Target, an MmcQ/YjbR family DNA-binding protein: MTFDEVRRIALAWRGVEEGTSYGTPALKVKGKMLARLREDGDTLVVKGVGPDERAWLIESEPDVYYVTDHYAGWPIVLVRLSAAHPDAVKNLLLREWQAIVPAKWRDEAPGGAN

Starting nanobody, numbered sequentially along the chain rather than by an antibody scheme: EVQLVESGGGLVQPGGSLRLSCAASDYTPRIYSMGWYRQAPGKGREFVAAIRFDGRTTYADSVKGRFTISRDNSKNTVYLQMNSLRAEDTAVYYCAARVLGLGATLYWGQGTQVTVSS

Structure prediction before any mutation:
């Protein structure tokens, strides 16, 4: 998948906006980063992934997921979008969106027309 | 809710074989990948093997050539064929599944004991 596809998916969710972070495109909700594209144009920085889950993702799908020393202390996984399945990326982003937004937004269904 | 049920553990002599099974509940939505990790007493978790929806497999170096992961045609159940077992393979073996379309991404089973002892 591409970042254009990531953008299309996430911008449909209530409160999601595009901005920049560290000079590259970022998706944010309520002022918090949901995801960021790295300088290579292919790697997505995804939050809300704890160390045990991250280890499983990297070990089971090493062509898709990785982490660098810079991110190792944070609940973050790096995703090679060119190798990633769109629904798998959507699932991780939706989970982080749900963790950031008020509970009533989740009850109103994501991607609200308002 | 996703439930993963492991079976096939037991006591086996060194050099022996066991076959582990992991079944996901019948209403489990899209399973993207399934696999196994193991944990021996007093040790950390160790990845064993995984199989993705497209049949691609990944193995830990410690089990390559001895263990084979496979799934049935339904993609509901995965198997771990463990051959040439050694004492260091003694652990609780946990099934894991990455499931799409639910709130949680990763699910874990309760584990099944494998003991390799002479």
């Amino acid at each position: 998948m591409t970042f254009d596809e990531v953008r299309r998916i996430a911008l449909a969710w209530r409160g999601v906006e595009e901005g920049t972070s560290y000079g590259t495109p970022a998706l944010k909700v309520k002022g918090k980063m949901l995801a960021r594209l790295r300088e290579d144009g292919d790697t997505l920085v995804v939050k809300g992934v704890g160390p045990d889950e991250r280890a499983w993702l990297i070990e089971s799908e090493p062509d898709v997921y990785y982490v660098t020393d810079h991110y190792a202390g944070w609940p973050i996984v790096l995703v090679r979008l060119s190798a990633a399945h769109p629904d798998a990326v959507k699932n991780l982003l939706l989970r982080e969106w749900q963790a950031i937004v008020p509970a009533k937004w989740r009850d109103e269904a994501p991607g609200g027309a308002n | 809710e996703v439930q993963l049920v492991e079976s096939g553990g037991g006591l086996v002599q060194p050099g022996g074989s066991l076959r582990l099974s992991c079944a996901a509940s019948d209403y489990t939505p899209r399973i993207y990948s399934m696999g196994w990790y193991r944990q021996a007493p007093g040790k950390g978790r160790e990845f064993v093997a995984a199989i993705r929806f497209d049949g691609r497999t990944t193995y830990a170096d410690s089990v390559k050539g001895r263990f084979t992961i496979s799934r049935d045609n339904s993609k509901n159940t995965v198997y771990l064929q463990m051959n040439s077992l050694r004492a260091e393979d003694t652990a609780v073996y946990y099934c894991a599944a990455r499931v799409l379309g639910l709130g949680a991404t990763l699910y874990w089973g309760q584990g099944t004991q494998v003991t390799v002892s002479s």

The site on the target comprised a helix running from Asp52 to Ser60, the acidic loop after it, and a second helical stretch from Asp87 to Gln98, preceded by His85. The starting nanobody covered the first helix with framework and CDR residues, met the loop with CDR2, reached His85 and Asp87 with CDR1, and laid CDR3 along the second helix. All structures and effects on binding here were computed, and none was tested by experiment.

Step 1 set Tyr32→Phe + Ser33→Trp + Gly35→Thr + Arg98→Gly against the starting design, and predicted binding was far inferior. No reliable complex emerged. The binder's Arg98 had lain against target Leu57 and bonded to Glu61, Tyr65 and the Ala88 backbone, which glycine cannot reproduce. Two small residues also grew, so the cause remained open.

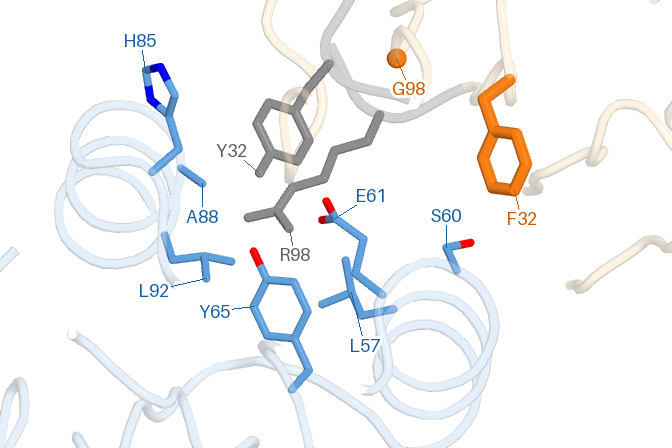
Arg98→Gly and Tyr32→Phe near target Leu57, Glu61, Tyr65 and His85, with old side chains gray, new ones orange and target residues blue. The close-ups each come from a single predicted structure, whose polar contacts are dashed; some don't hold up in repeat predictions, and the text doesn't count them.

Step 2 indicated that Thr105→Gln would probably leave binding much the same. Threonine had hydrogen-bonded to target Asn91 and Arg95. Glutamine, also polar and uncharged, kept the first bond and rested against Arg95, apparently an even trade. The starting design stayed.

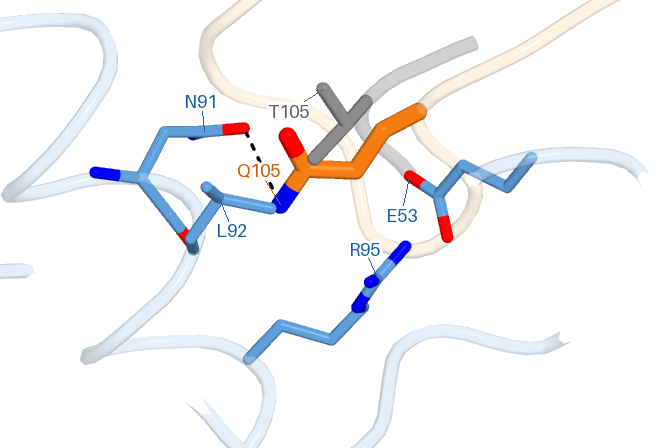
Thr105→Gln beside target Asn91 and Arg95.

In step 3, with Val99→Asn + Gly101→Tyr + Thr105→His + Leu106→Tyr, predicted affinity declined sharply. His105 lost threonine's hydrogen bonds, while Asn99 and Tyr101 found little to touch. Tyr106 retained target Glu53 but left Trp56, as did the binder's Phe47 and Ala50. Uncovering that large ring may have been costly, though no change was isolated.

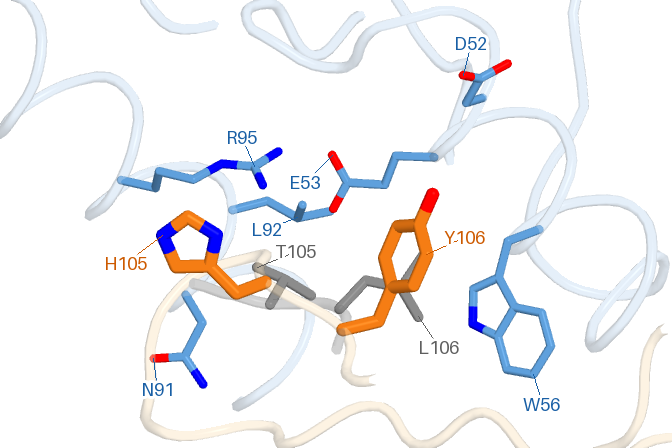
Leu106→Tyr and Thr105→His near target Glu53, Trp56, Asn91 and Arg95.

Step 4 compared Tyr32→Phe + Phe53→Met with the starting design, and modelled binding was superior. Without its hydroxyl, residue 32 gave up target Glu61 and settled against His85 and Ala88, surfaces suited to a nonpolar ring. Met53 lost phenylalanine's contact with His85, while the binder's Ser33 gained a hydrogen bond to target Trp56. The credit could not be divided, and the pair entered the working design.

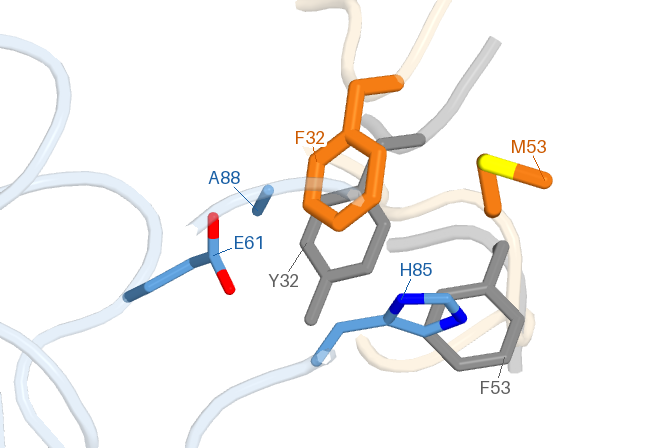
Tyr32→Phe and Phe53→Met around target Glu61, His85 and Ala88.

Step 5 suggested that Arg30→Asn + Thr105→Tyr would severely compromise binding. The variant could not be placed reliably on the target. Asparagine lacks the charge with which Arg30 had paired with target Asp87, and tyrosine replaced a threonine now bonded to target Glu53 and Arg95. Either could have mattered.

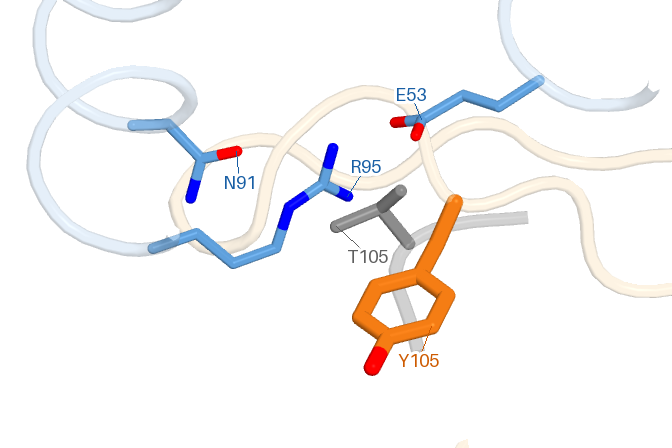
Thr105→Tyr overlaid on the earlier design's pose, near target Glu53, Asn91 and Arg95.

In step 6, with Thr105→Tyr alone, computed affinity fell steeply. Again there was no dependable complex, so this change was enough to explain step 5. Since glutamine had been tolerated, the space by target Glu53 and Arg95 seemed to accept a flexible polar chain but not a large rigid ring. Thr105 stayed.

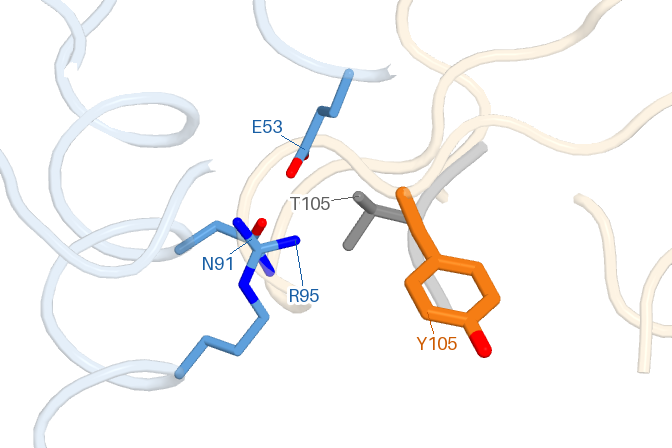
Thr105→Tyr superimposed on the earlier pose, with target Glu53, Asn91 and Arg95.

Step 7 set Arg98→Tyr against the working design, and predicted binding was stronger. Arginine had by then been salt-bridged to target Glu53 and lying on Trp56 and Leu57. Tyrosine hydrogen-bonded to Glu53 and packed against all three, its ring probably suiting the hydrophobic patch better. The binder's Tyr37 and Gly103 also gained hydrogen bonds, to the target's Trp56 backbone and Asn91 respectively. Tyr98 was carried forward.

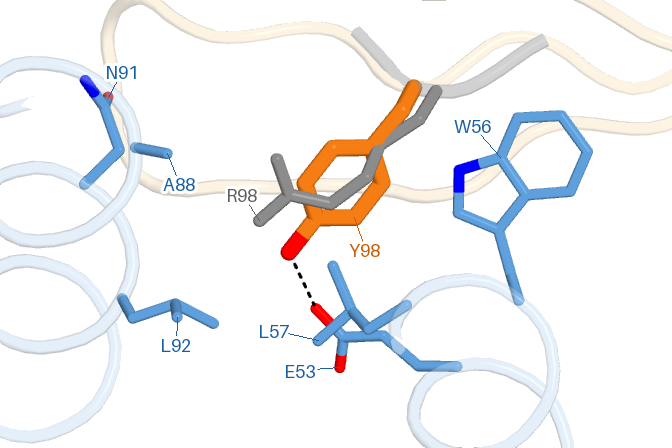
Arg98→Tyr among target Glu53, Trp56 and Leu57.

Step 8 showed that Pro29→Val + Phe32→Tyr + Met53→Phe + Tyr98→Arg would probably weaken binding. Residue 29 had no lasting contact in either form, and the other changes restored starting residues. Contacts with target Glu61 and His85 returned, along with the Glu53 salt bridge, but the binder's Gly103 and Ala104 lost their backbone bonds to target Asn91. The result fitted the undoing of steps 4 and 7.

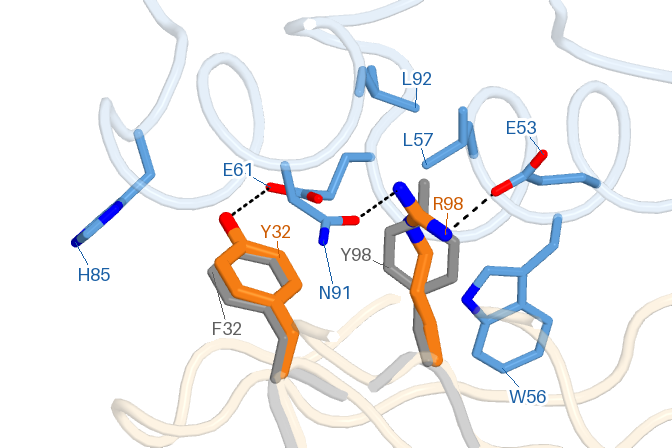
Tyr98→Arg and Phe32→Tyr near target Glu53, Trp56, Glu61 and His85.

In step 9, with Leu102→Gly, modelled affinity held steady. Leucine had touched Gly112 and Ala113 at the target's C-terminal end, whereas glycine bonded through its backbone to target Asn91 and Gln98. The side chain looked dispensable, but with no gain Leu102 remained.

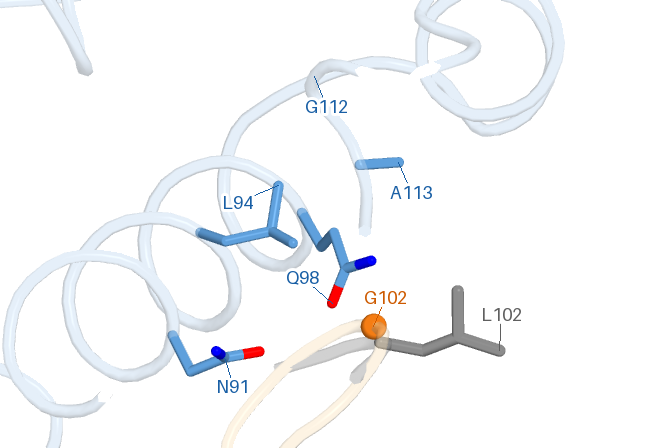
Leu102→Gly near target Asn91, Gln98, Gly112 and Ala113.

Step 10 compared Tyr98→Ile with the working design, and computed binding was inferior. Isoleucine still touched target Trp56 but reached neither Leu57 nor Glu53. Hydrophobicity alone seemed insufficient here: both tyrosine and arginine had offered length and a polar tip. Tyr98 stayed.

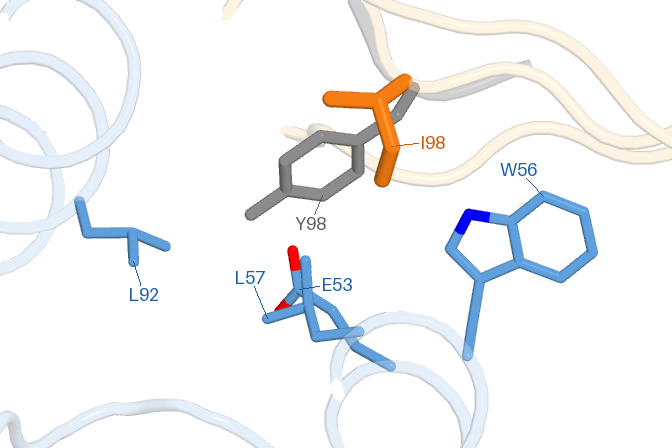
Tyr98→Ile beside target Glu53, Trp56 and Leu57.

Step 11 indicated that Arg56→Lys would probably leave binding unaffected. Arginine had paired with target Asp63, and lysine paired with both Glu61 and Asp63. The added salt bridge brought no evident benefit, perhaps because water competes for charges on this loop. The change was not kept.

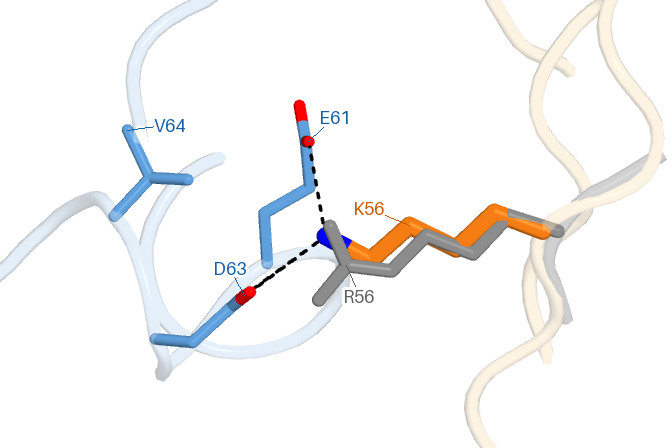
Arg56→Lys next to target Glu61 and Asp63.

In step 12, with Pro29→Ile + Gly101→Ser + Leu102→Pro + Gly103→Pro, predicted affinity declined. Residue 29 stayed off the target. The prolines touched target Leu94 and Arg95, but the backbone bonds from binder positions 101, 103 and 104 to target Asn91 disappeared. Proline lacks an amide hydrogen and restricts the backbone, so the loop plausibly lost the shape those bonds required.

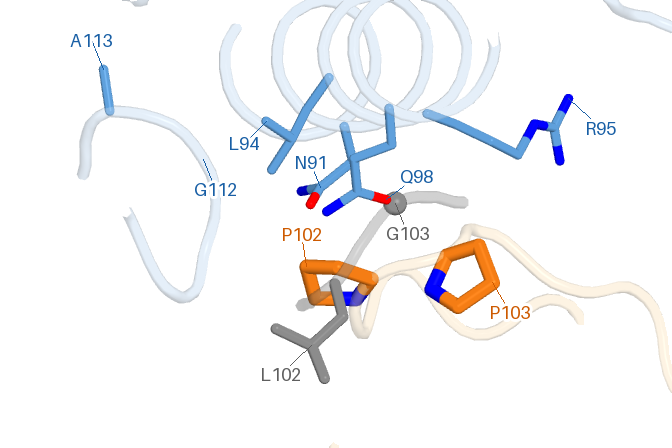
Leu102→Pro and Gly103→Pro along target Asn91, Leu94 and Arg95.

Step 13 set Arg30→Tyr + Met53→Phe + Arg56→Lys + Thr58→Gln against the working design, and modelled binding was superior. Arg30 no longer had a stable partner, whereas tyrosine lay against target Asp87 and hydrogen-bonded to it. Phe53 regained target His85, and Lys56 bridged Glu61 and Asp63. Gln58 traded a bond to the target's Ser60 backbone for contact with Pro62. Lys56 alone had been neutral, pointing to the other changes or their combination. All were carried forward.

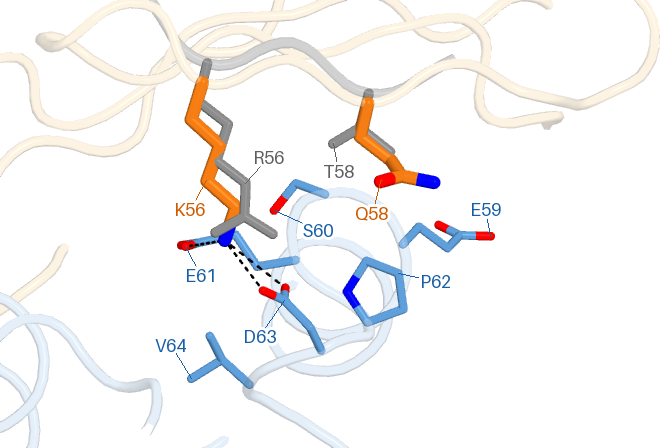
Thr58→Gln and Arg56→Lys along target Ser60, Glu61, Pro62 and Asp63.

Step 14 suggested that Arg52→Tyr + Leu102→Asn would badly compromise binding. No trustworthy arrangement was found. Arg52 had formed a salt bridge with target Glu61, while Leu102 only grazed the target and had already proved replaceable by glycine. That made the loss of arginine the likelier cause, though it was not tested alone.

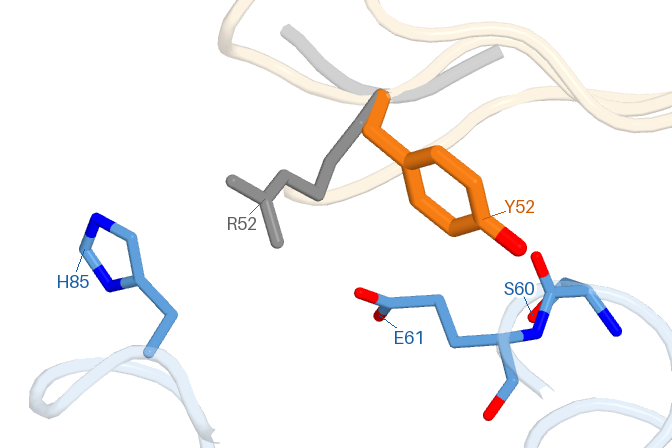
Arg52→Tyr overlaid on the earlier design's pose, near target Ser60, Glu61 and His85.

In step 15, with Lys56→Ile + Leu100→Phe, computed affinity was essentially unchanged. Isoleucine abandoned the salt bridges to target Glu61 and Asp63, while Phe100 added Ala88 to leucine's contacts with target Asp87 and Asn91. Either both changes mattered little or they cancelled out, and neither was kept.

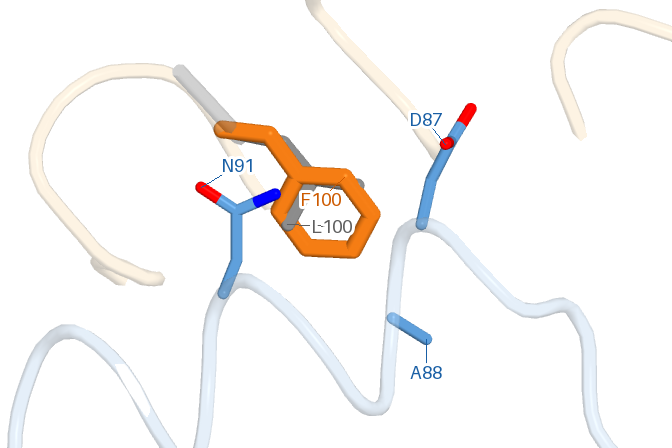
Leu100→Phe against target Asp87, Ala88 and Asn91.

Step 16 compared Ala50→Met + Gly101→Tyr + Gly103→Pro + Leu106→Val with the working design, and predicted binding was much weaker. Val106 still touched target Trp56, but Met50 lost alanine's contact with it. As in step 12, replacing both glycines came with the loss of backbone bonds to target Asn91, and Pro103 lying against Arg95 apparently could not compensate. The individual costs were unresolved.

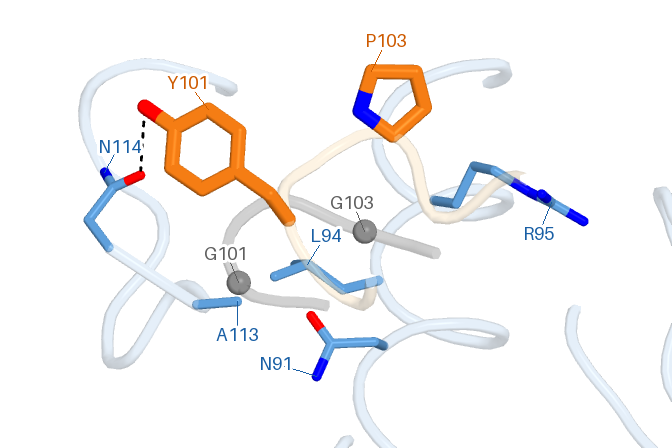
Gly101→Tyr and Gly103→Pro near target Asn91, Arg95 and Asn114.

Step 17 showed that Ser33→Arg would probably impair binding greatly. Serine had only brushed target Trp56. Arginine packed against it, hydrogen-bonded to Ser60 and formed a salt bridge with Glu61. However, the binder shifted, pulling its Tyr30 off target Asp87 and its Ala50 off Trp56. The long side chain seemed to make its contacts at the expense of the overall fit, and Ser33 stayed.

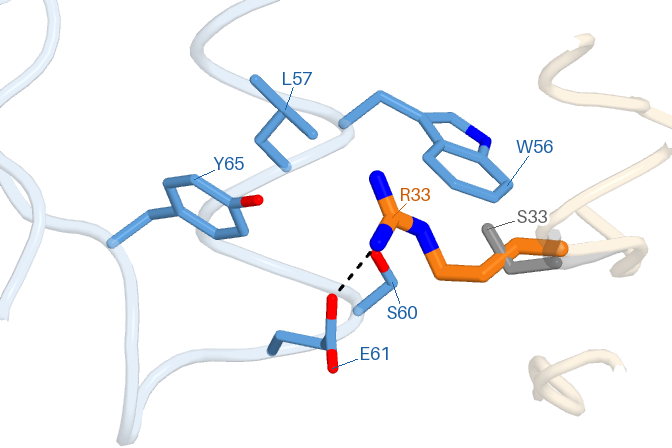
Ser33→Arg among target Trp56, Ser60 and Glu61.

In step 18, with Tyr30→Phe + Gly35→Asn + Ala50→Ile + Tyr98→Leu, modelled affinity dropped sharply. No reliable complex was available to inspect. The changes removed the hydroxyls able to bond to target Asp87 and Glu53 and enlarged small residues facing Trp56, so lost bonds and crowding were both plausible causes.

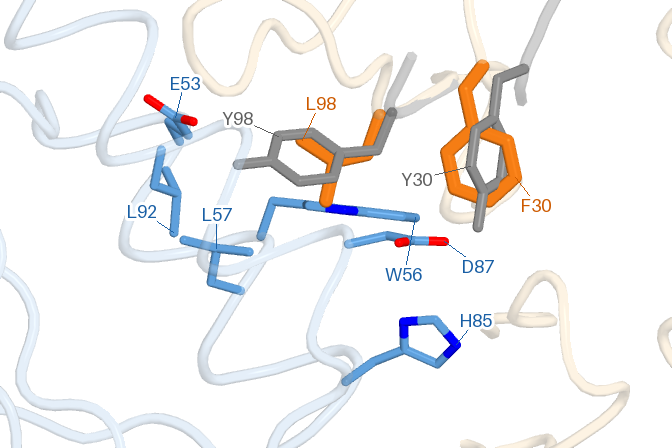
Tyr98→Leu and Tyr30→Phe overlaid on the earlier design's pose, near target Glu53, Trp56 and Asp87.

Step 19 set Gln58→Arg against the working design, and predicted binding was indistinguishable. Arginine kept the contacts with target Ser60 and Pro62 and added a hydrogen bond to the Glu59 backbone. The position appeared to accept either long polar side chain, and Gln58 remained.

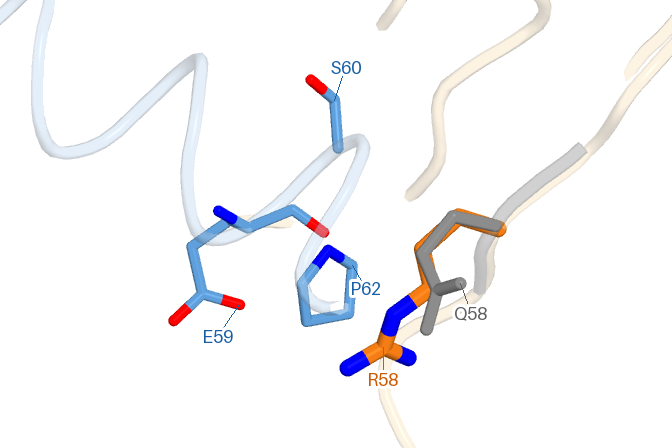
Gln58→Arg beside target Glu59, Ser60 and Pro62.

The best design was the one from step 13, carrying Arg30→Tyr + Tyr32→Phe + Arg56→Lys + Thr58→Gln + Arg98→Tyr. Its interface was modelled with confidence, and its predicted binding was far better than that of the start.

Its sequence: EVQLVESGGGLVQPGGSLRLSCAASDYTPYIFSMGWYRQAPGKGREFVAAIRFDGKTQYADSVKGRFTISRDNSKNTVYLQMNSLRAEDTAVYYCAAYVLGLGATLYWGQGTQVTVSS

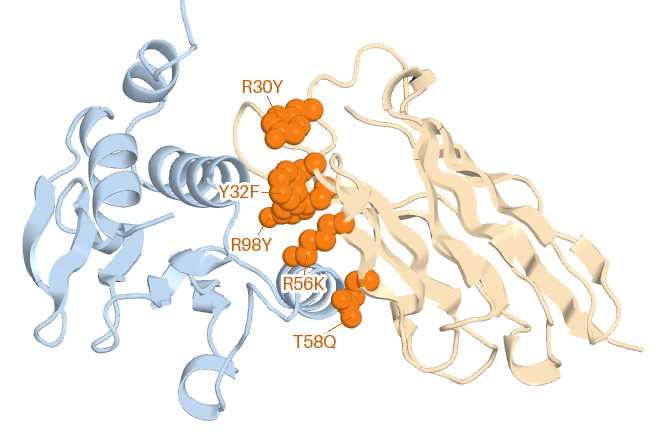
The whole final complex, with the target pale blue, the binder pale orange and side chains that differ from the start as orange spheres.

The predictions favored a binder that fitted closely around target Trp56, using Tyr37, Ala50, Ala96, Tyr98 and Leu106. The clearest preference was for tyrosine at binder position 98, with its ring on target Trp56 and Leu57 and its hydroxyl at Glu53. On the second helix, they favored a CDR3 whose backbone could bond to target Asn91 through Gly101, Gly103 and Ala104. Aromatic residues at binder positions 30, 32 and 53 covered target His85, Asp87 and Ala88, although their separate contributions were not established. At the acidic loop, the binder's Arg52 seemed worth keeping opposite target Glu61, while positions 56 and 58 were more permissive.

The models argued against arginine at binder position 33, tyrosine at 105 and isoleucine at 98. From combined changes only, they also discouraged enlarging Gly35 or Ala50 and replacing the CDR3 glycines. An extra salt bridge or hydrogen bond did not by itself ensure better predicted binding, and the favored designs preserved the fit around target Trp56 and Asn91.